Designing a minibinder against a bacterial MaoC-like protein

How can a small protein cover a greasy surface without stranding the charges around it? The site on this bacterial MaoC-like domain-containing protein is largely helical and rich in methionine, valine and aromatic rings, with acidic and basic side chains nearby. A binder has to fit the nonpolar parts while leaving charged groups either a partner or access to water.

The target sequence: MGLKYEDIKVGDELTPYKRTWKQEWVNTMMEMVGSVPNWHTDPEQAKKVSVWESREESTVLPGVCTEMATCEFIIKWLGDDPRPFFHGGGIDIRLTAPVYVHIEKGGEVTYTGKVVEKDDAERKVICEVSAQQDERTVMQGKAWLKF

The starting binder, an 89-residue miniprotein: RRRRRRIFRNYLLIFFAFFMRMLEYADEKKDKEAMKEIKEEFKEMFKEMKDFPESNEDLDDDEFNERMFKLFEKFLESFGFDDFRFLRR

Predicted starting complex, target first:
Amino acid sequence: MGLKYEDIKVGDELTPYKRTWKQEWVNTMMEMVGSVPNWHTDPEQAKKVSVWESREESTVLPGVCTEMATCEFIIKWLGDDPRPFFHGGGIDIRLTAPVYVHIEKGGEVTYTGKVVEKDDAERKVICEVSAQQDERTVMQGKAWLKF
Amino acid sequence: RRRRRRIFRNYLLIFFAFFMRMLEYADEKKDKEAMKEIKEEFKEMFKEMKDFPESNEDLDDDEFNERMFKLFEKFLESFGFDDFRFLRR
Repeated sequence: MGLKYEDIKVGDELTPYKRTWKQEWVNTMMEMVGSVPNWHTDPEQAKKVSVWESREESTVLPGVCTEMATCEFIIKWLGDDPRPFFHGGGIDIRLTAPVYVHIEKGGEVTYTGKVVEKDDAERKVICEVSAQQDERTVMQGKAWLKF
Repeated sequence: RRRRRRIFRNYLLIFFAFFMRMLEYADEKKDKEAMKEIKEEFKEMFKEMKDFPESNEDLDDDEFNERMFKLFEKFLESFGFDDFRFLRR
């Protein structure tokens, strides 16, 4: 049973979402899309190309993974019904800092958000969203849904 | 055109989310055969998704969205899902 448009109110906080990453999962995704070893799969390459401060034994999570996890976060709040996202929704986010994935310990990112606008004529909801790793903001932006 | 790209990217992101959840679940169960099957199915579906915007470029946005949604539903049904609860844990 999905979240109903009528039950959403401006000011509502989205259900917080913690997304855990393991390096092996990232490596498998990169392999599936045909990538060669790079700074998302090899911590030594990450040291060479990062414009941000590097971390020992860590890679940088691909930006598409952060976009994907943002969608997971939204859909979980919707009650696992992606249709409001498919039917005219979207995200418009910025990747504001690297997400580090330690090759043994992994990485965890926390997603939060808040409803900032509803348009009853269009049945549209706009959310502000952000993500943090530890105390660093790694993503911020907006998501919208059409019910 | 810009809306078309956004629609396609939405489905691609959800498509990736679905496969990552299945892969993570299989890894947690230490089911190496399931992981192999998920990888193979991902490759087949990704080829179809990759070509979808060009193959359907003449459709208006509503028709494009509807066909994209049906393609995604076809995928979910091939794995035996009855609804969109593929992100549950």

All structures and binding outcomes here come from prediction, and none is measured. Each candidate carries mutations in the binder and is compared with the parent, the best design up to that point. The starting binder is the first parent, and it meets the target mainly through its first helix.

What does Glu24Trp + Phe84His do? Predicted affinity falls, so the parent stays. In the first helix, binder Glu24 forms a salt bridge with target Arg19 and rests against target Trp25, whereas tryptophan keeps only the Trp25 contact. In the binder's tail loop, histidine gives up the contact of Phe84 with target Pro82. Losing the charge pair is a plausible cost, but this candidate cannot separate the two mutations.

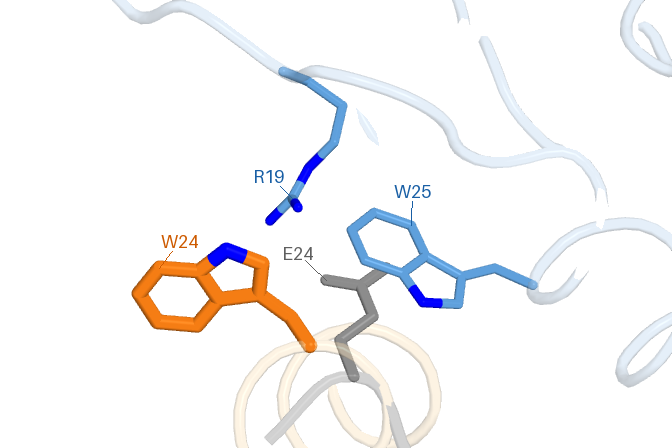
Glu24Trp near target Arg19 and Trp25, with the old side chain in gray, the new one in orange and target residues in blue. Here and below, any dashes link polar atoms that lie close in one sampled model; a bond that most other predictions lack is treated as absent in the text.

How does Phe84Tyr + Leu87His fare? The score is essentially unchanged, and neither mutation is kept. Tyrosine loses the contact with target Pro82, while binder position 87 has no lasting partner as either leucine or histidine. This part of the tail seems to contribute little in the starting design.

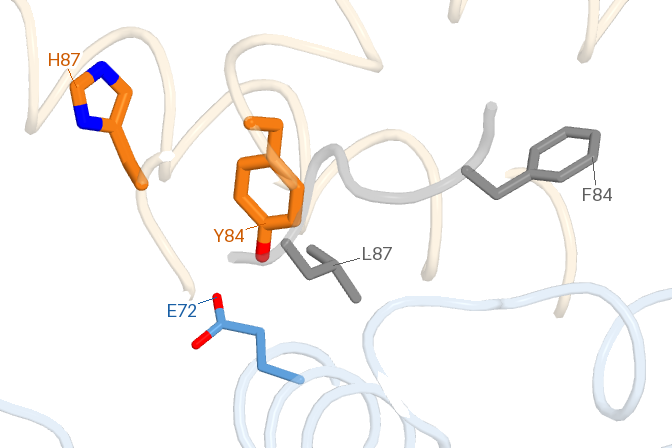
Phe84Tyr + Leu87His and target Glu72, with the old binder superimposed on the new pose.

What follows from Asp27Pro + Arg89Asn? The calculation has no clear preference, and the parent stands. Binder Asp27, in the first helix, pairs with target Lys22 and hydrogen-bonds to target Trp25, but also lies near the like charge of target Glu24. Proline removes all of this, so lost attraction and relieved repulsion may offset each other. The binder's terminal residue 89 has no regular target contact in either form.

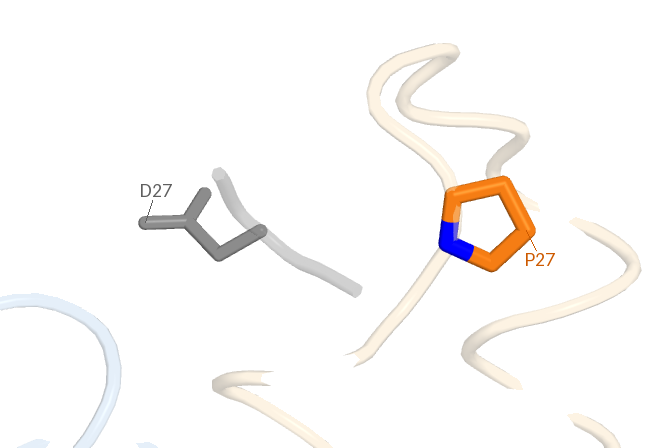
Asp27Pro, with the old binder superimposed on the new pose and no target residue near enough to draw.

What about Phe86Lys? Predicted affinity holds level, and the mutation is set aside. The binder's tail phenylalanine lies against target Pro82, and lysine finds no stable partner. That ring contact appears dispensable in this parent.

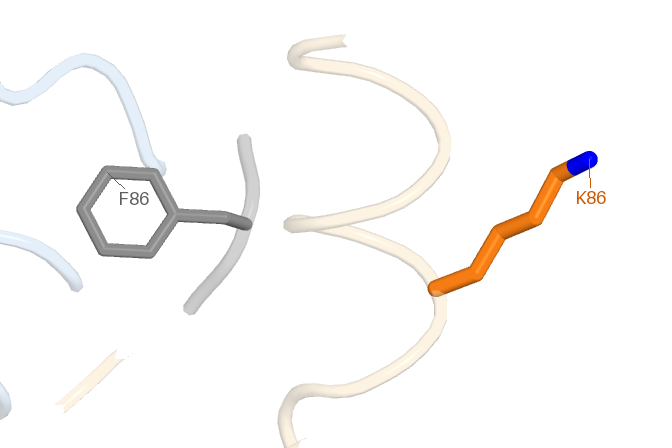
Phe86Lys, with the old binder overlaid on the new pose and no target residue close enough to show.

How does Tyr11Leu compare? The modelled interaction is about as strong as before, so tyrosine stays. Both side chains reach from the binder's first helix to target Phe86, which suggests that this contact needs nonpolar surface more than a ring or a hydroxyl.

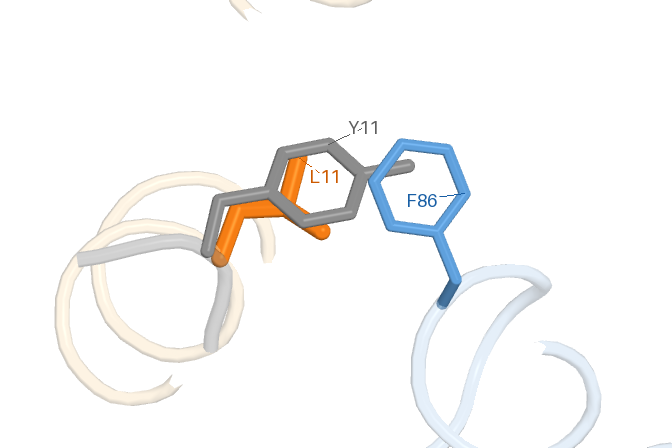
Tyr11Leu beside target Phe86.

What does Phe84Tyr do alone? The score is again much the same, and the parent is retained. The contact with target Pro82 disappears without an evident penalty. This hints that Glu24Trp was the costly mutation in the first candidate, although histidine and tyrosine need not behave alike at binder position 84.

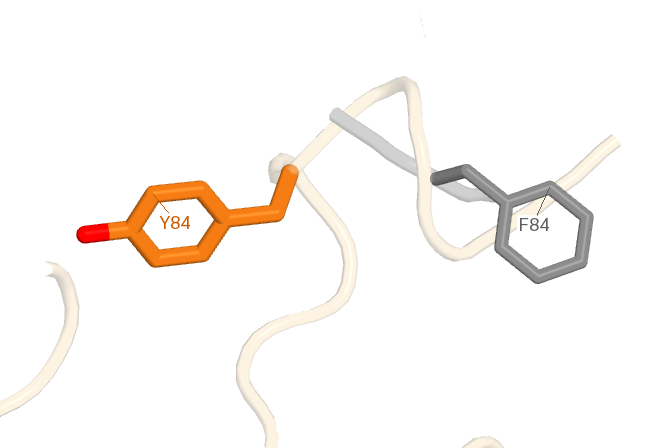
Phe84Tyr, with the old binder overlaid on the new pose and no target residue within drawing range.

Where does Arg21Lys + Asp27Lys lead? This candidate is inferior by the score and is dropped. Binder Lys27 forms a salt bridge with target Glu24, but forfeits the aspartate's links to target Lys22 and Trp25. Also in the first helix, binder Lys21 hydrogen-bonds to target Tyr17, where arginine had no regular partner, yet sits near the positive charge of target Arg19. Either that repulsion or the lost links could outweigh the new bonds.

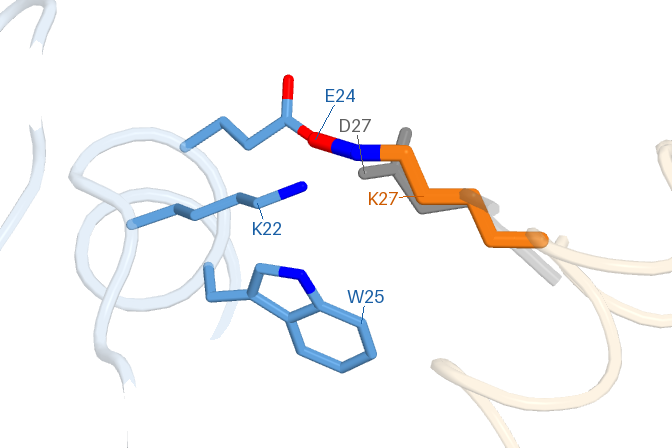
Asp27Lys with target Lys22, Glu24 and Trp25.

What is the effect of Met20Phe + Leu23Ile? Predicted affinity rises sharply, and this candidate becomes the parent. Midway along the binder's first helix, Met20 touches target Trp25, Met29 and Met68. Phenylalanine keeps these neighbors and also reaches target Trp21 and Cys65. One turn along, Ile23 keeps the leucine's contact with target Thr28 and adds Trp25, while binder Phe16 gains target Met32 and Val33.

A broad, rigid ring probably fills this pocket of aromatic and sulfur-containing side chains better than a flexible methionine does. The gain belongs to the pair, however, since neither mutation is tested alone.

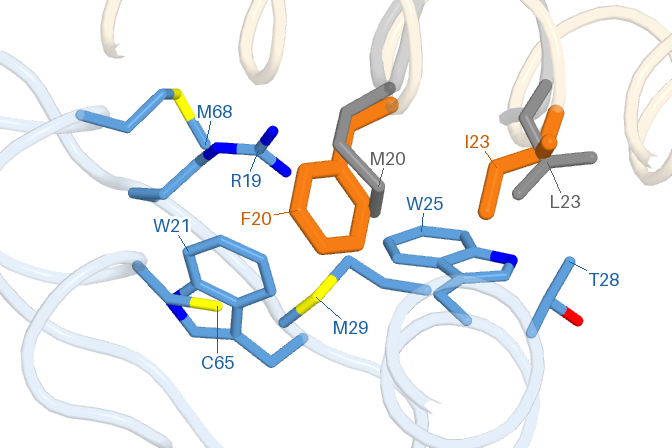
Met20Phe + Leu23Ile among target Trp21, Trp25, Thr28, Met29, Cys65 and Met68.

How does Phe19Ser + Phe46Gly turn out? The modelled interaction gets weaker, so the parent remains. Binder Phe19, in the first helix, covers target Thr28, Met29 and Met32, whereas serine only grazes Met29. In the second helix, glycine loses the contact of Phe46 with target Val33. Binder Phe16 also leaves target Met29, Met32 and Val33. Removing both rings likely uncovers this nonpolar patch, and glycine may loosen the helix too.

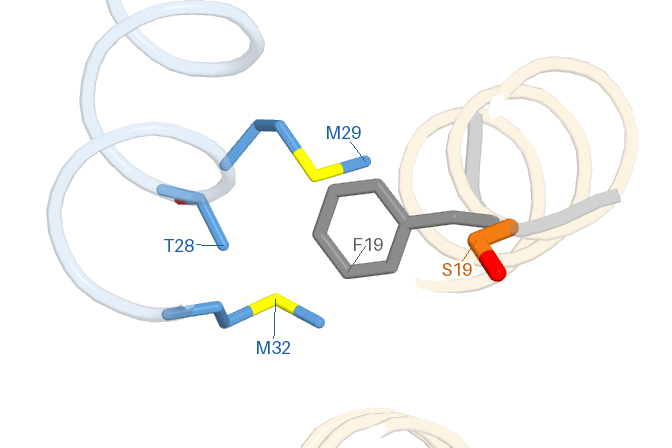
Phe19Ser with target Thr28, Met29 and Met32.

What comes of Asp27Trp + Phe42Met? The calculation disfavors the pair, and it is discarded. Tryptophan lies against target Glu24 and Trp25 but lacks the aspartate's salt bridge and hydrogen bond. In the second helix, Met42 keeps the phenylalanine's contact with target Met32 and adds Met29, while binder Phe16 loses target Met32 and Val33. The new nonpolar contacts apparently fail to make up for those lost, though either mutation could be responsible.

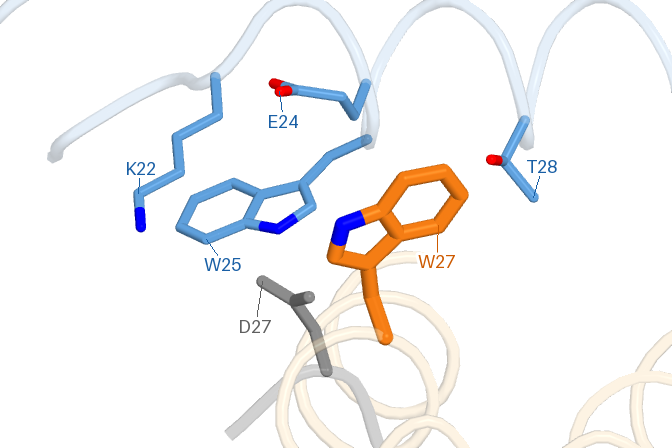
Asp27Trp with target Lys22, Glu24, Trp25 and Thr28.

What happens with Phe46Arg? It is expected to reduce affinity and is not carried forward. Arginine trades the ring's contact with target Val33 for a hydrogen bond to the backbone of target Met32, and binder Phe16 loses both of those target residues. A backbone hydrogen bond seems a poor exchange for nonpolar cover here.

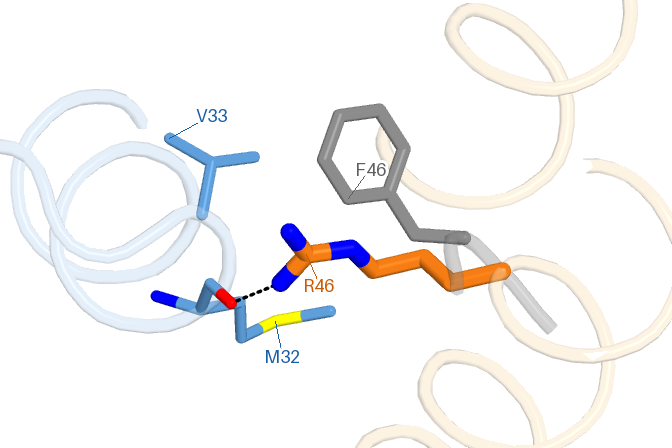
Phe46Arg beside target Met32 and Val33.

How does the calculation treat Glu24Met? Predicted affinity falls steeply, so glutamate stays. Methionine still touches target Trp25 but cannot form the salt bridge with target Arg19. Binder Phe16 also loses target Met29, Met32 and Val33. As a lone mutation, this gives the clearest evidence that the glutamate matters, perhaps because its charge pair helps to seat the whole helix.

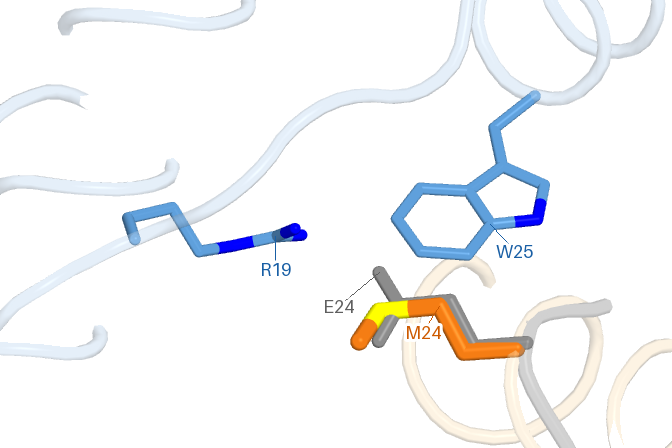
Glu24Met near target Arg19 and Trp25.

What does Phe20Ile + Glu24Phe bring? The candidate is far inferior by the score and is rejected. Isoleucine retains only target Met68 from the pocket that Phe20 occupies. Binder Phe24 lies against target Arg19 and Trp25 without a salt bridge. The binder shifts its pose, and its Asn10 loses a hydrogen bond to the backbone of target Gly89. An underfilled pocket and a missing charge pair could both contribute.

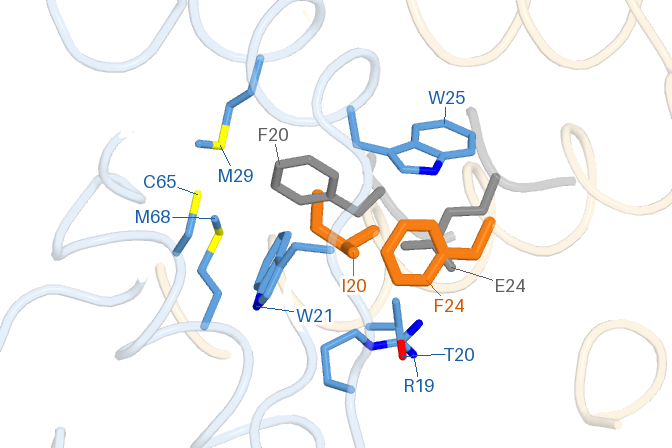
Phe20Ile + Glu24Phe with target Arg19, Trp21, Trp25, Met29, Cys65 and Met68.

What is the result of Lys29Gln? Predicted affinity hardly moves, and the parent is kept. Neither side chain at this position of the binder's first helix engages the target consistently, so its charge appears to matter little.

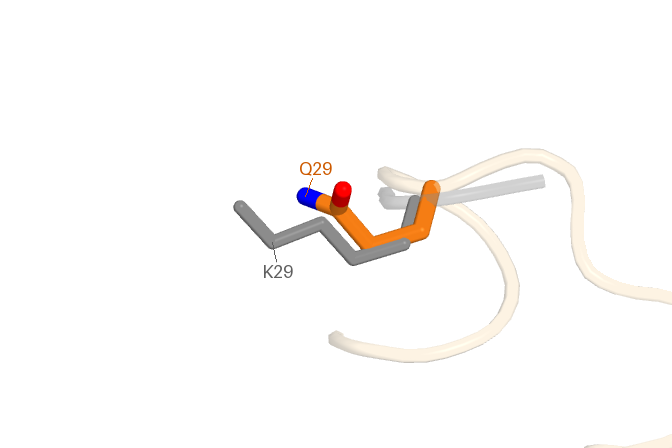
Lys29Gln, with no target residue near enough to draw.

How does Asp27Asn + Lys43Arg perform? The modelled interaction gets much weaker, and both mutations are dropped. Asparagine touches target Trp25 but loses the hydrogen bond to it and the salt bridge with target Lys22. In the second helix, binder position 43 only brushes the target either way, and binder Phe16 again loses target Met32 and Val33. The lost charge pair is a possible cause, but the candidate with proline here was tolerated in the earlier parent, so the contacts do not fully explain so large a fall.

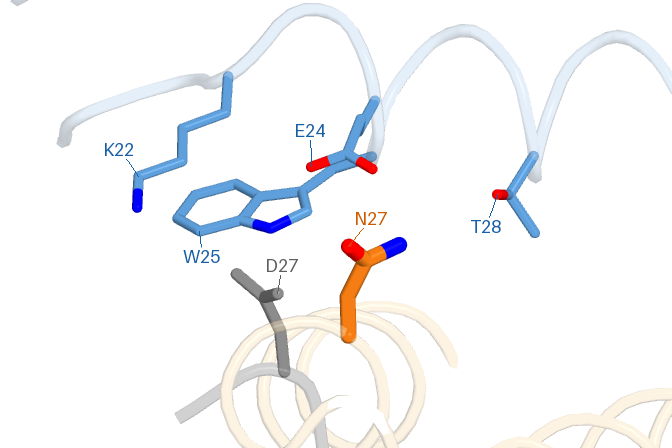
Asp27Asn with target Lys22, Glu24, Trp25 and Thr28.

What does Phe42Leu do? It is expected to enhance affinity, and the candidate becomes the parent. The smaller side chain in the second helix gives up the contact with target Met32 and makes no lasting replacement. Elsewhere, binder Leu13 gains target Ile91, binder Phe72 gains target Phe86, and binder Ile14 exchanges target Ile75 and Phe85 for Cys71. The local contacts do not explain the gain, though leucine may let the binder's helices settle differently.

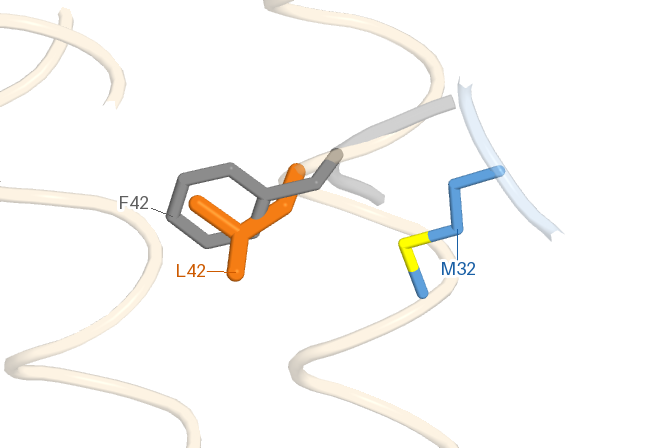
Phe42Leu near target Met32.

How does Glu24Gln + Arg85Glu fare? The calculation strongly disfavors it, so the parent stands. Glutamine keeps the glutamate's shape and its contact with target Trp25, but offers target Arg19 only a neutral hydrogen bond. In the tail, binder Arg85 lies against target Asp80, and glutamate loses that contact, possibly through repulsion. The result fits a need for negative charge at binder position 24, although the tail mutation may share the cost.

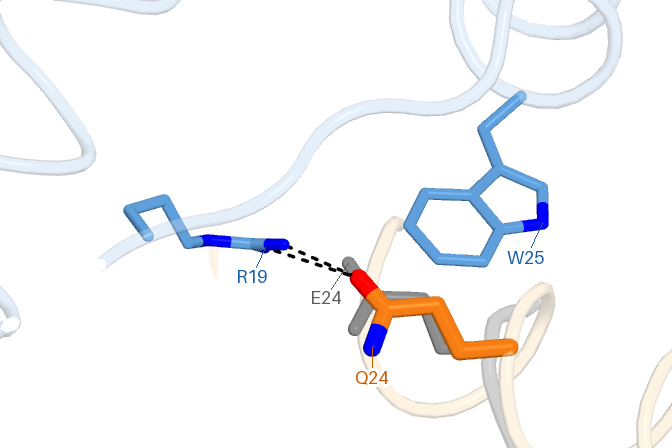
Glu24Gln with target Arg19 and Trp25.

What follows from Glu28Lys + Phe46Glu? Predicted affinity drops a long way, and neither mutation is adopted. In the first helix, binder Lys28 just grazes target Trp25, where glutamate had no regular contact. Glu46 scarcely reaches target Val33, and binder Phe19 loses target Thr28 and Met29. As with arginine at position 46, a charge seems ill suited to this nonpolar spot, though Glu28Lys may also contribute.

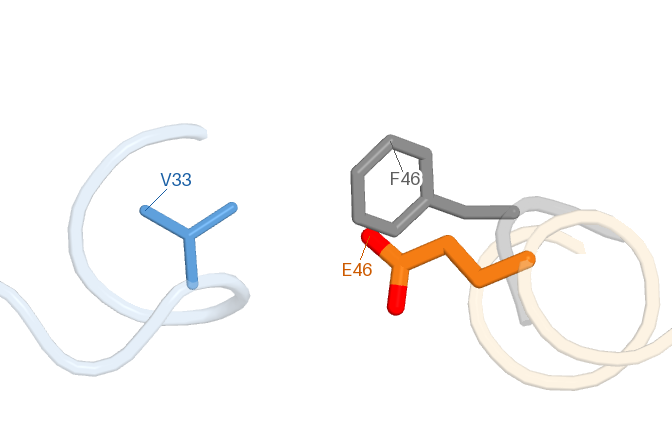
Phe46Glu beside target Val33.

The best design overall carries Met20Phe + Leu23Ile + Phe42Leu. It is far superior to the start by the score, and its interface is predicted with confidence.

Its sequence: RRRRRRIFRNYLLIFFAFFFRMIEYADEKKDKEAMKEIKEELKEMFKEMKDFPESNEDLDDDEFNERMFKLFEKFLESFGFDDFRFLRR

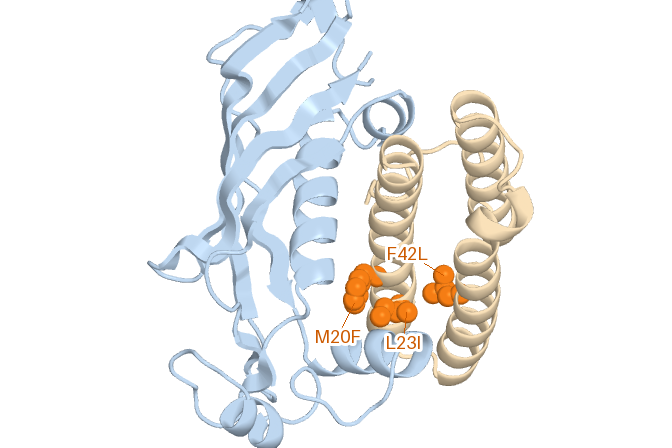
The whole final complex, with the target in pale blue, the binder in pale orange and the side chains that differ from the start as orange spheres.

So what does this target want from a binder? The predictions favor a helix with a broad nonpolar face. At its center, binder Phe20 fills the pocket of target Trp21, Trp25, Met29, Cys65 and Met68, with binder Ile23 alongside on target Trp25 and Thr28. Binder Phe16, Phe19 and Phe46 together cover the patch around target Met29, Met32 and Val33. At binder position 42, leucine is favored over phenylalanine, apparently for indirect reasons.

Among polar residues, the predictions most clearly favor binder Glu24 opposite target Arg19. Binder Asp27 opposite target Lys22 is worth keeping on weaker evidence. The final model also retains a salt bridge from binder Arg9 to target Glu67, a hydrogen bond from binder Asn10 to the backbone of target Gly89, and nonpolar contacts from binder Leu13 and Ile14, none of which is tested by mutation.

The calculations argue against removing the charge at binder position 24, putting a charge at 46, or shrinking the rings at 19, 20 and 46, although the shrinking is tested only in paired mutations. Binder positions 11 and 29 tolerate the substitutions tried. So does much of the tail in the starting design, but it touches more of the target in the final one and may be less forgiving there.